# Designing a nanobody against a halobacterial Knr4/Smi1-like protein

The target is a Knr4/Smi1-like domain-containing protein from Halobacteria.

Target sequence: MTATDSSIGEQAVAHLVEHGYGPRSEIRGCTDEELDSLEEQFDLELPAAYRSCMRHIRADTNGFFRGSEFTYPAPKYQRQFAEDSLDEWEHLDFSFDHSDFVFRGLQGSAFWFFDTEAGADPPVYRYMEDEEPELVSDTFSEWLFDEIRKRGTNAGDE

Starting nanobody, numbered sequentially: QVQLQESGGGLVQAGGSLRLSCAASGQLSSKTNLGWFRQAPGKEREFVALIGHKGRNTYYADSVQGRFTISRDNAETTVYLQMNSLKPEDTAVYYCAASPFLSISFFNPDHYWGQGTQVTVSS

Folding the sequences together gives this model.
């Protein structure tokens, strides 16, 4: 057995099933073509962890993050929303680097991003109005798994 | 309570133009963003265009970029969609949407929706 026998994407599926977003047979995600279109649009390479996880997550899968600015096609727009919001937040010197990928937004008030060149499972930062970017997770996969747990439908345990 | 009413849909030949209007009424805040979504037969509702509440920022789906223009008249609380160079694949019911948030998701529960207006583009 090697360290790669269980992909991060398969771990995401396990978390989805465990927290009420299954069954596994109904879990669907982005196609390679959809993820390739993000790479082409932003001229970057998506980290392996992000690509692997998003192959199992999109808006029409089991309700996870439904209505959020996280699931495809939302990432196509979040960079521009974030940049326009930064312009409106008159006192900030922060700007995104070319290699930054904004993968989630909170409707113009907060943005989550990682540096696509910071490894296969990069640290996650959050940027909010009037604040410097804050490290909110050491890896994308841990951020995602924590979100799955937090939003789970296990009412008796919550 | 926000009510939205679309108008201006119809039948047009490919390469033609239409202008959609959406009149908003009720308790609209100054922070209300307005936009257009569409739904073709057998497909899910999809984002078309959004105009921010400050009126400066517009956002377009890739499939309509360069052909469609969203604008608004804040005095009348009306949003417009000028659709040029129409293609058969633009055939859909077009829905006006209002939200306090910048969002391209039709699943967002804070969206107010109009009843829709049919646009049919013949080849």
């Amino acid at each position: 057995m090697t360290a790669t026998d269980s992909s991060i994407g398969e771990q995401a599926v396990a978390h989805l099933v465990e927290h009420g977003y299954g069954p596994r047979s109904e879990i669907r995600g982005c196609t390679d073509e959809e993820l390739d279109s993000l790479e082409e649009q932003f001229d970057l390479e998506l980290p392996a962890a992000y690509r692997s996880c998003m192959r199992h997550i999109r808006a029409d899968t089991n309700g996870f993050f439904r209505g959020s600015e996280f699931t495809y096609p939302a990432p196509k727009y979040q960079r521009q929303f974030a940049e326009d919001s930064l312009d409106e937040w008159e006192h900030l010197d922060f700007s995104f680097d070319h290699s930054d990928f904004v993968f989630r937004g909170l409707q113009g008030s907060a943005f989550w991003f990682f540096d696509t060149e910071a490894g296969a499972d990069p640290p996650v930062y959050r940027y909010m109005e009037d604040e410097e970017p804050e490290l909110v997770s050491d890896t994308f996969s841990e951020w995602l798994f924590d979100e799955i747990r937090k939003r789970g439908t296990n009412a008796g345990d919550e | 309570q926000v009510q939205l009413q679309e108008s201006g849909g119809g039948l047009v030949q490919a390469g033609g133009s239409l202008r959609l209007s959406c009149a908003a009424s009720g308790q609209l805040s100054s922070k209300t963003n307005l936009g257009w979504f569409r739904q073709a037969p057998g497909k899910e509702r999809e984002f078309v265009a959004l105009i921010g509440h400050k009126g400066r920022n517009t956002y377009y789906a890739d499939s309509v970029q360069g052909r469609f223009t969203i604008s608004r008249d804040n005095a009348e609380t009306t949003v417009y969609l000028q659709m040029n160079s129409l293609k058969p694949e633009d055939t859909a019911v077009y829905y006006c949407a209002a939200s306090p948030f910048l969002s391209i998701s039709f699943f967002n529960p804070d969206h107010y929706w109009g009843q829709g207006t049919q646009v049919t583009v013949s080849s």

All structures and binding outcomes here are computed predictions, with no measurements behind them.

## 1. Aspartate in place of Tyr59

In the binder's CDR2, Tyr59 lies against the target's helical Gln80 and Phe81 and hydrogen-bonds to Asp84. With aspartate there, predicted affinity decreases sharply, so the starting nanobody remains the working design. The variant has no reliable binding geometry. It probably suffers both from losing the ring and from bringing a negative charge near Asp84.

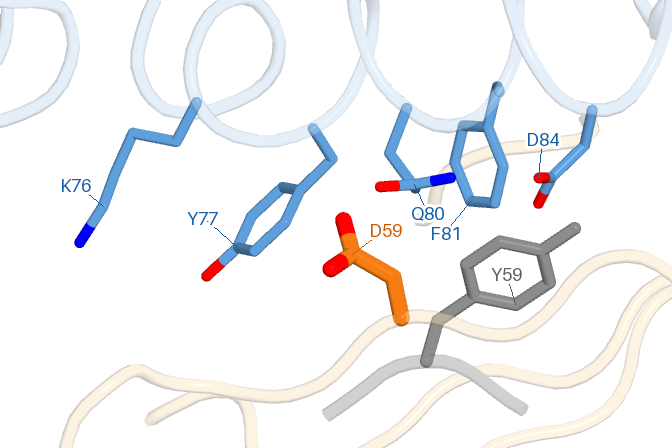
Aspartate (orange) in place of Tyr59 (gray), with target residues Lys76, Tyr77, Gln80, Phe81 and Asp84 in blue. Dashes in these pictures mark polar contacts in a single prediction; the text follows the consensus of the predictions, so the two can differ.

## 2. Leucine in place of Ile104

Ile104, in CDR3, nestles among the target's Pro73, Ala74, Tyr77 and Phe81 and makes a backbone hydrogen bond to Glu69. The leucine variant is far inferior by the score and cannot be placed with confidence. Since leucine preserves size and hydrophobicity, the position of the branch seems to matter.

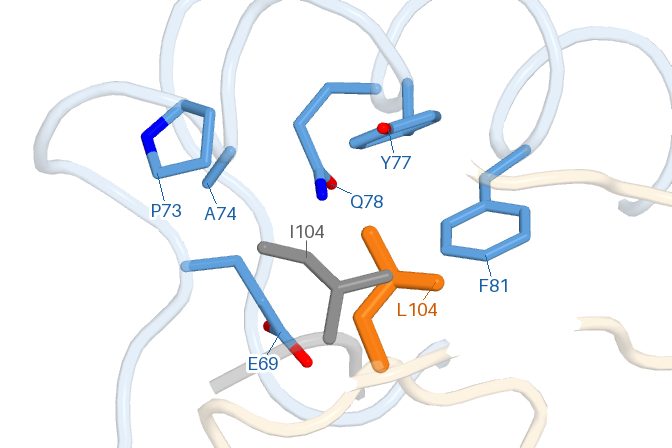
Leucine in place of Ile104, with target Glu69, Pro73, Ala74, Tyr77 and Phe81.

## 3. Tyrosine in place of Phe107

Phe107 of CDR3 rests against target Arg66. Tyrosine leaves predicted affinity essentially unchanged and is not adopted. The new ring touches both Arg66 and Gly67, while binder Ile104 loses contact with target Pro73, so small gains and losses may cancel.

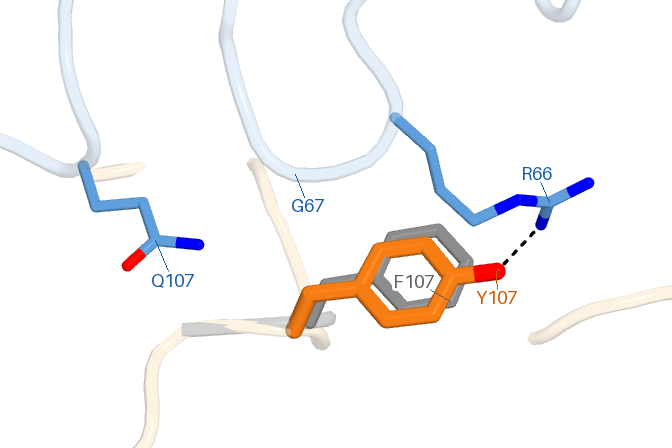
Tyrosine in place of Phe107, with target Arg66, Gly67 and Gln107 and the old binder superimposed on the new pose.

## 4. Methionine in place of Ile104

This trial puts methionine where binder Ile104 meets the target's hydrophobic patch around Tyr77 and Phe81. The variant is expected to be a much weaker binder and is set aside. No dependable complex emerges, perhaps because a flexible, unbranched chain cannot reproduce isoleucine's compact shape.

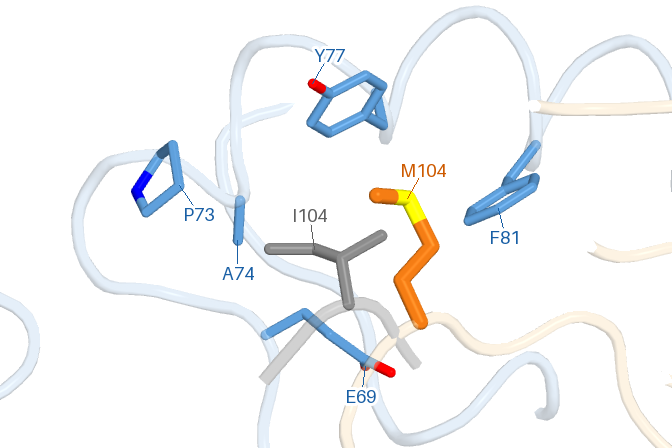
Methionine in place of Ile104, with target Glu69, Pro73, Ala74, Tyr77 and Phe81.

## 5. Leucine in place of Tyr59, proline in place of Ser105

Binder Tyr59 engages target Gln80, Phe81 and Asp84, while Ser105 in CDR3 sits against target Gly67. With both replaced, the modelled interface deteriorates severely, and neither replacement is kept. The binder's placement becomes uncertain. Leucine cannot supply tyrosine's hydrogen bond and proline constrains the backbone, but their effects cannot be separated.

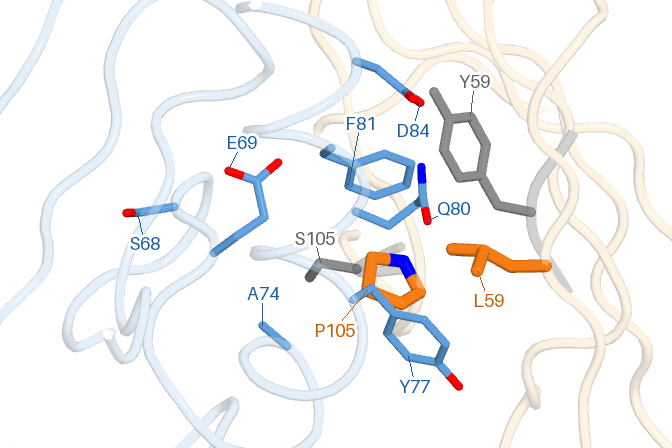
Leucine and proline in place of Tyr59 and Ser105, with target Ser68, Glu69, Gln80, Phe81 and Asp84.

## 6. Tyrosine in place of Ser103

Ser103 of CDR3 hydrogen-bonds to Glu69 in a target loop. Tyrosine is predicted to destabilize the complex greatly, and serine stays. No trustworthy arrangement is found. Tyrosine also has a hydroxyl, but its ring probably holds that group too far out.

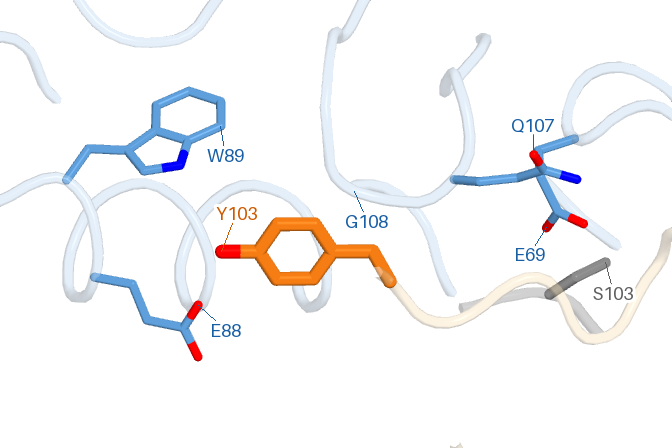
Tyrosine in place of Ser103, overlaid on the earlier pose, with target Glu69, Glu88, Trp89, Gln107 and Gly108.

## 7. Histidine in place of Ser103

Histidine now replaces the same binder serine, the partner of target Glu69. Predicted affinity decreases steeply against the working design, and the new contacts are unresolved. Histidine can donate a hydrogen bond, which suggests that size and geometry count as well as polarity.

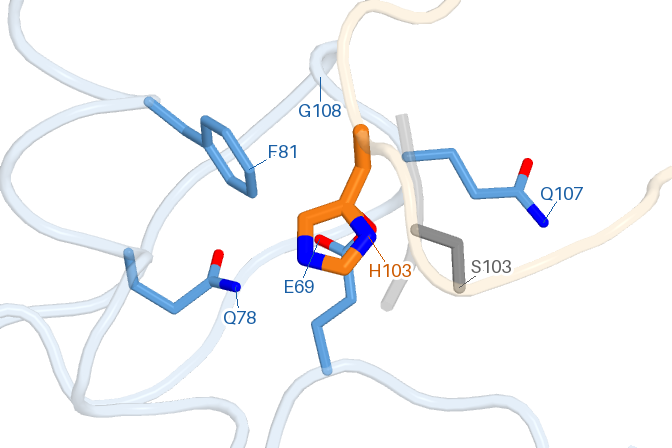
Histidine in place of Ser103, with target Glu69, Gln78, Phe81, Gln107 and Gly108.

## 8. Arginine in place of Ile104

Arginine is tried where binder Ile104 contacts target Pro73, Ala74, Tyr77 and Phe81, close to Glu69. By the score, it is far inferior to the working design. The model settles on no convincing orientation. A long, charged chain presumably suits this mostly nonpolar patch poorly, despite the nearby glutamate.

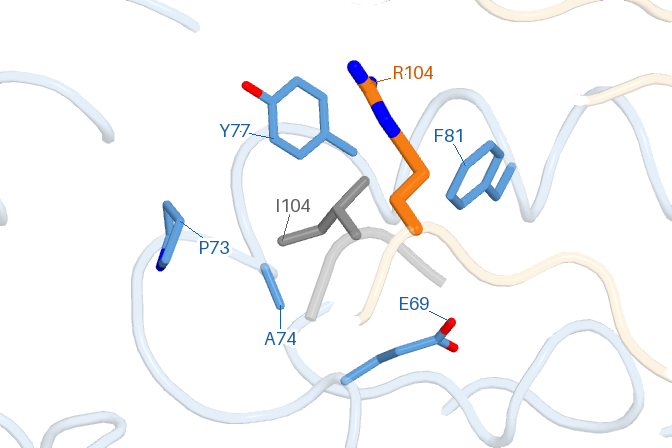
Arginine in place of Ile104, with target Glu69, Pro73, Ala74, Tyr77 and Phe81.

## 9. Arginine in place of Gly52, tyrosine in place of Phe107

Gly52 in CDR2 has no persistent target contact, and binder Phe107 leans on target Arg66. The double variant is expected to be a much stronger binder and becomes the working design.

Arg52 lies along the target helix, hydrogen-bonding to Ser85 and forming a salt bridge with Glu88. Tyr107 keeps the Arg66 contact and hydrogen-bonds to target Asp60. Binder Tyr59 and Leu102 also gain packing against target Asp84 and Gly108, respectively. Because Tyr107 alone makes little difference in trial 3, the arginine probably supplies most of the gain by complementing the acidic helix, although the two may cooperate.

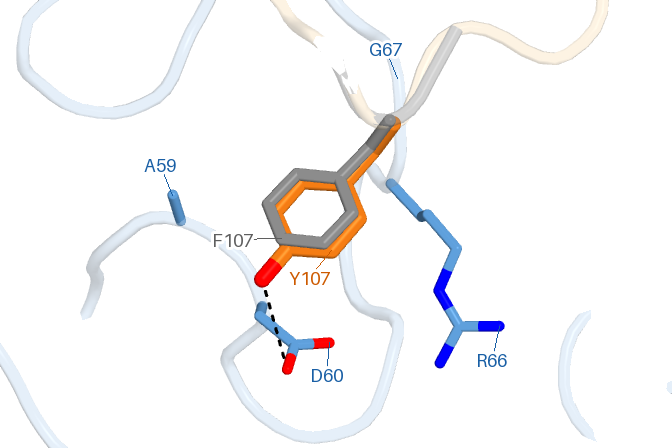
Tyrosine in place of Phe107, with target Ala59, Asp60, Arg66 and Gly67.

## 10. Asparagine in place of Ser103

In the new working design, Ser103 still hydrogen-bonds to target Glu69. With asparagine the modelled interface deteriorates greatly, so serine is retained. Asn103 touches Glu69 but no longer forms the bond. Together with the tyrosine and histidine results, this suggests that a short hydroxyl side chain is particularly well placed here.

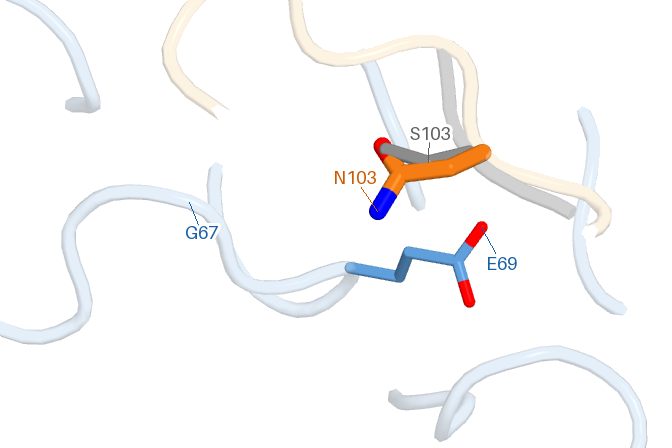
Asparagine in place of Ser103, with target Gly67 and Glu69.

## 11. Alanine in place of Arg52

Binder Arg52 bonds to target Ser85 and pairs with Glu88. Trimming it to alanine is predicted to destabilize the complex, and arginine stays. Ala52 only grazes target Asp84, and the packing that binder Tyr59 and Leu102 gain in trial 9 disappears. This isolates a contribution from the arginine, which may also steady its neighbours.

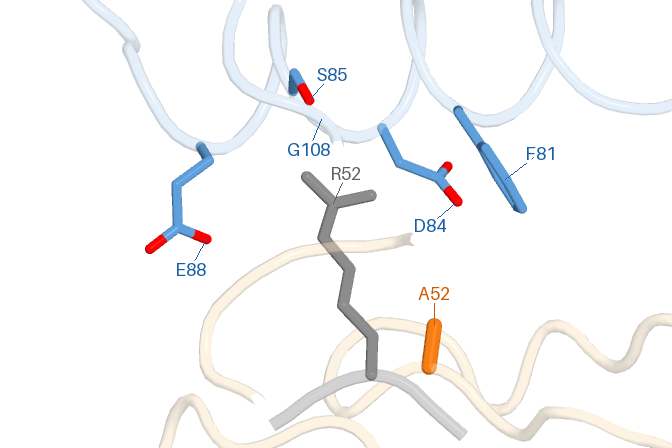
Alanine in place of Arg52, with target Phe81, Asp84, Ser85, Glu88 and Gly108.

## 12. Glutamate in place of Ile104, phenylalanine in place of Tyr107

Binder Ile104 now touches target Ala74, Tyr77 and Phe81 and keeps its backbone bond to Glu69, while binder Tyr107 engages target Asp60 and Arg66. The double replacement is far inferior by the score and is discarded. Its contacts cannot be assigned reliably. A negative charge in the hydrophobic patch beside Glu69 is the likelier cause, though losing the tyrosine hydroxyl may contribute.

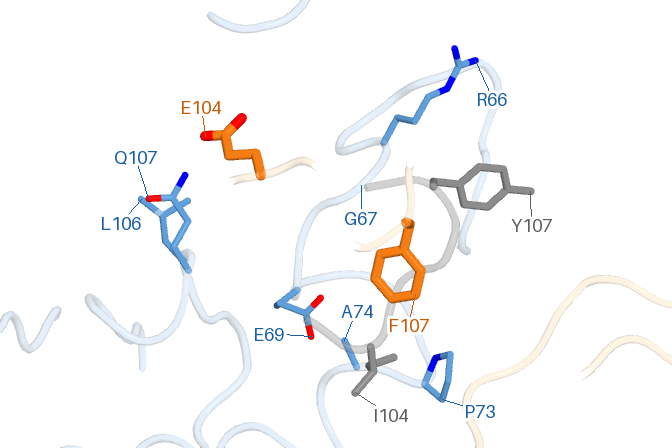
Glutamate and phenylalanine in place of Ile104 and Tyr107, overlaid on the earlier pose, with target Arg66, Gly67, Glu69, Pro73 and Ala74.

## 13. Glycine in place of Phe101

Phe101 of CDR3 lies against target Gln107. With glycine, predicted affinity increases, and this variant becomes the working design. Gly101 scarcely reaches Gln107, but its binder neighbour Leu102 now contacts that residue. Removing the ring may give the loop room or flexibility to seat Leu102 more closely.

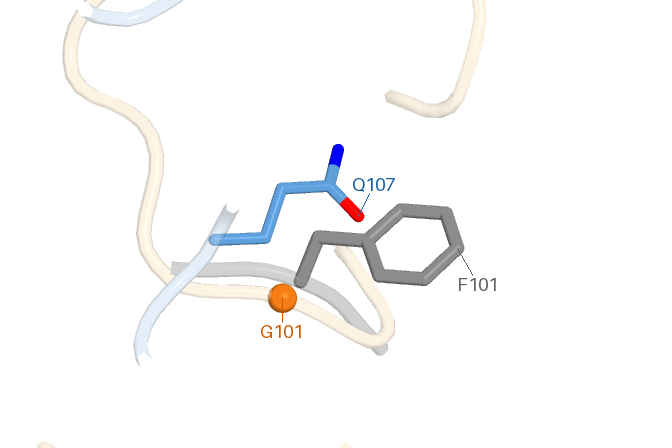
Glycine in place of Phe101, with target Gln107.

## 14. Tyrosine in place of Ser105

Binder Ser105 abuts Gly67 in the target loop. The tyrosine variant is expected to be a far weaker binder and is not carried forward. It has no well-defined position on the target, plausibly because such a close approach to the target backbone leaves no room for a ring.

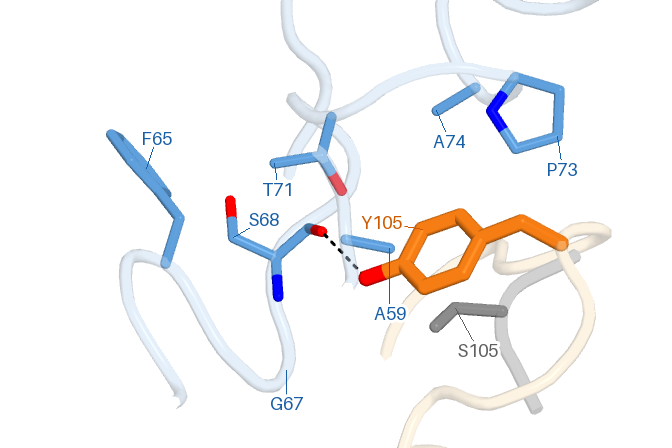
Tyrosine in place of Ser105, with target Phe65, Gly67, Ser68, Thr71 and Pro73.

## 15. Proline in place of Asp110

Asp110 in CDR3 makes only glancing contact with target Gln107. Proline is predicted to destabilize the complex severely, leaving the working design as it is. No credible binding mode results. The marginal contact does not explain so large an effect, but proline may distort the loop.

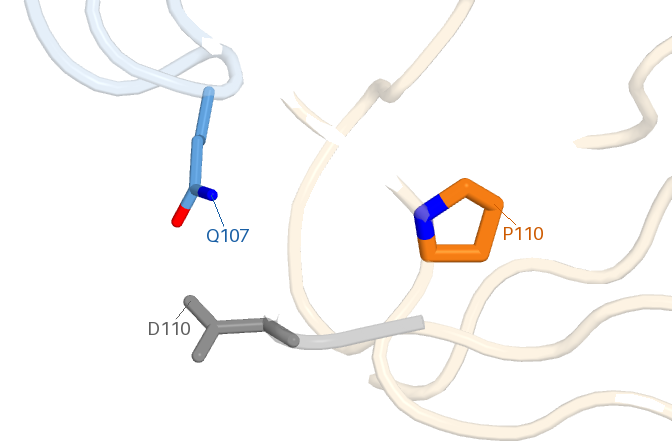
Proline in place of Asp110, overlaid on the earlier pose, with target Gln107.

## The final design and what the predictions favor

The best design comes from trial 13, with arginine in place of Gly52, glycine in place of Phe101 and tyrosine in place of Phe107. It is far superior to the start by the score, and its interface is modelled with moderate confidence.

Final sequence: QVQLQESGGGLVQAGGSLRLSCAASGQLSSKTNLGWFRQAPGKEREFVALIRHKGRNTYYADSVQGRFTISRDNAETTVYLQMNSLKPEDTAVYYCAASPGLSISFYNPDHYWGQGTQVTVSS

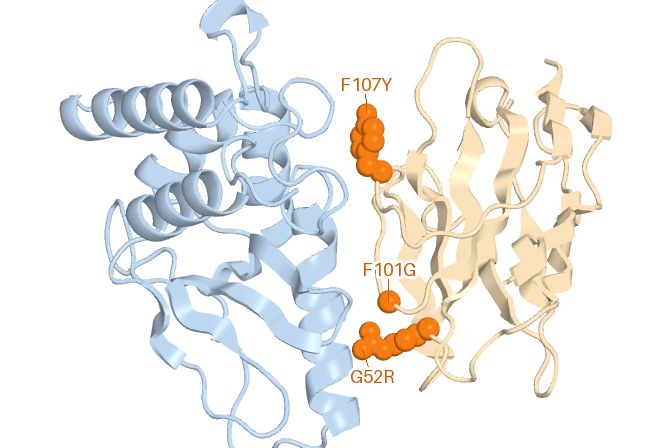
The final complex, with the target pale blue, the binder pale orange and side chains that differ from the start as orange spheres.

Along the target's helical face, the predictions favor tyrosine at binder position 59, covering Gln80 and Phe81 and bonding to Asp84, and arginine at 52, reaching Ser85 and Glu88. Binder Phe47 and Leu50 meet target Tyr77 and Phe81, while binder Lys54, Asn57 and Asp62 meet target Glu88, Asp84 and Lys76, respectively. These supporting positions are untested.

In CDR3, the predictions favor serine at 103 for target Glu69, isoleucine at 104 for the hydrophobic patch and a small serine at 105 against target Gly67. Glycine is preferred to phenylalanine at 101, and in the final model the adjacent Leu102 touches target Phe81, Gln107 and Gly108, sharing a backbone hydrogen bond with Gln107. Binder position 107 accepts either phenylalanine or tyrosine against target Arg66 in the starting design, and the tyrosine's hydrogen bond to target Asp60 does not persist in the final model.

The predictions argue against larger side chains at binder positions 103 and 105, charge or even altered branching at 104, aspartate at 59, trimming Arg52 to alanine, and proline at 110.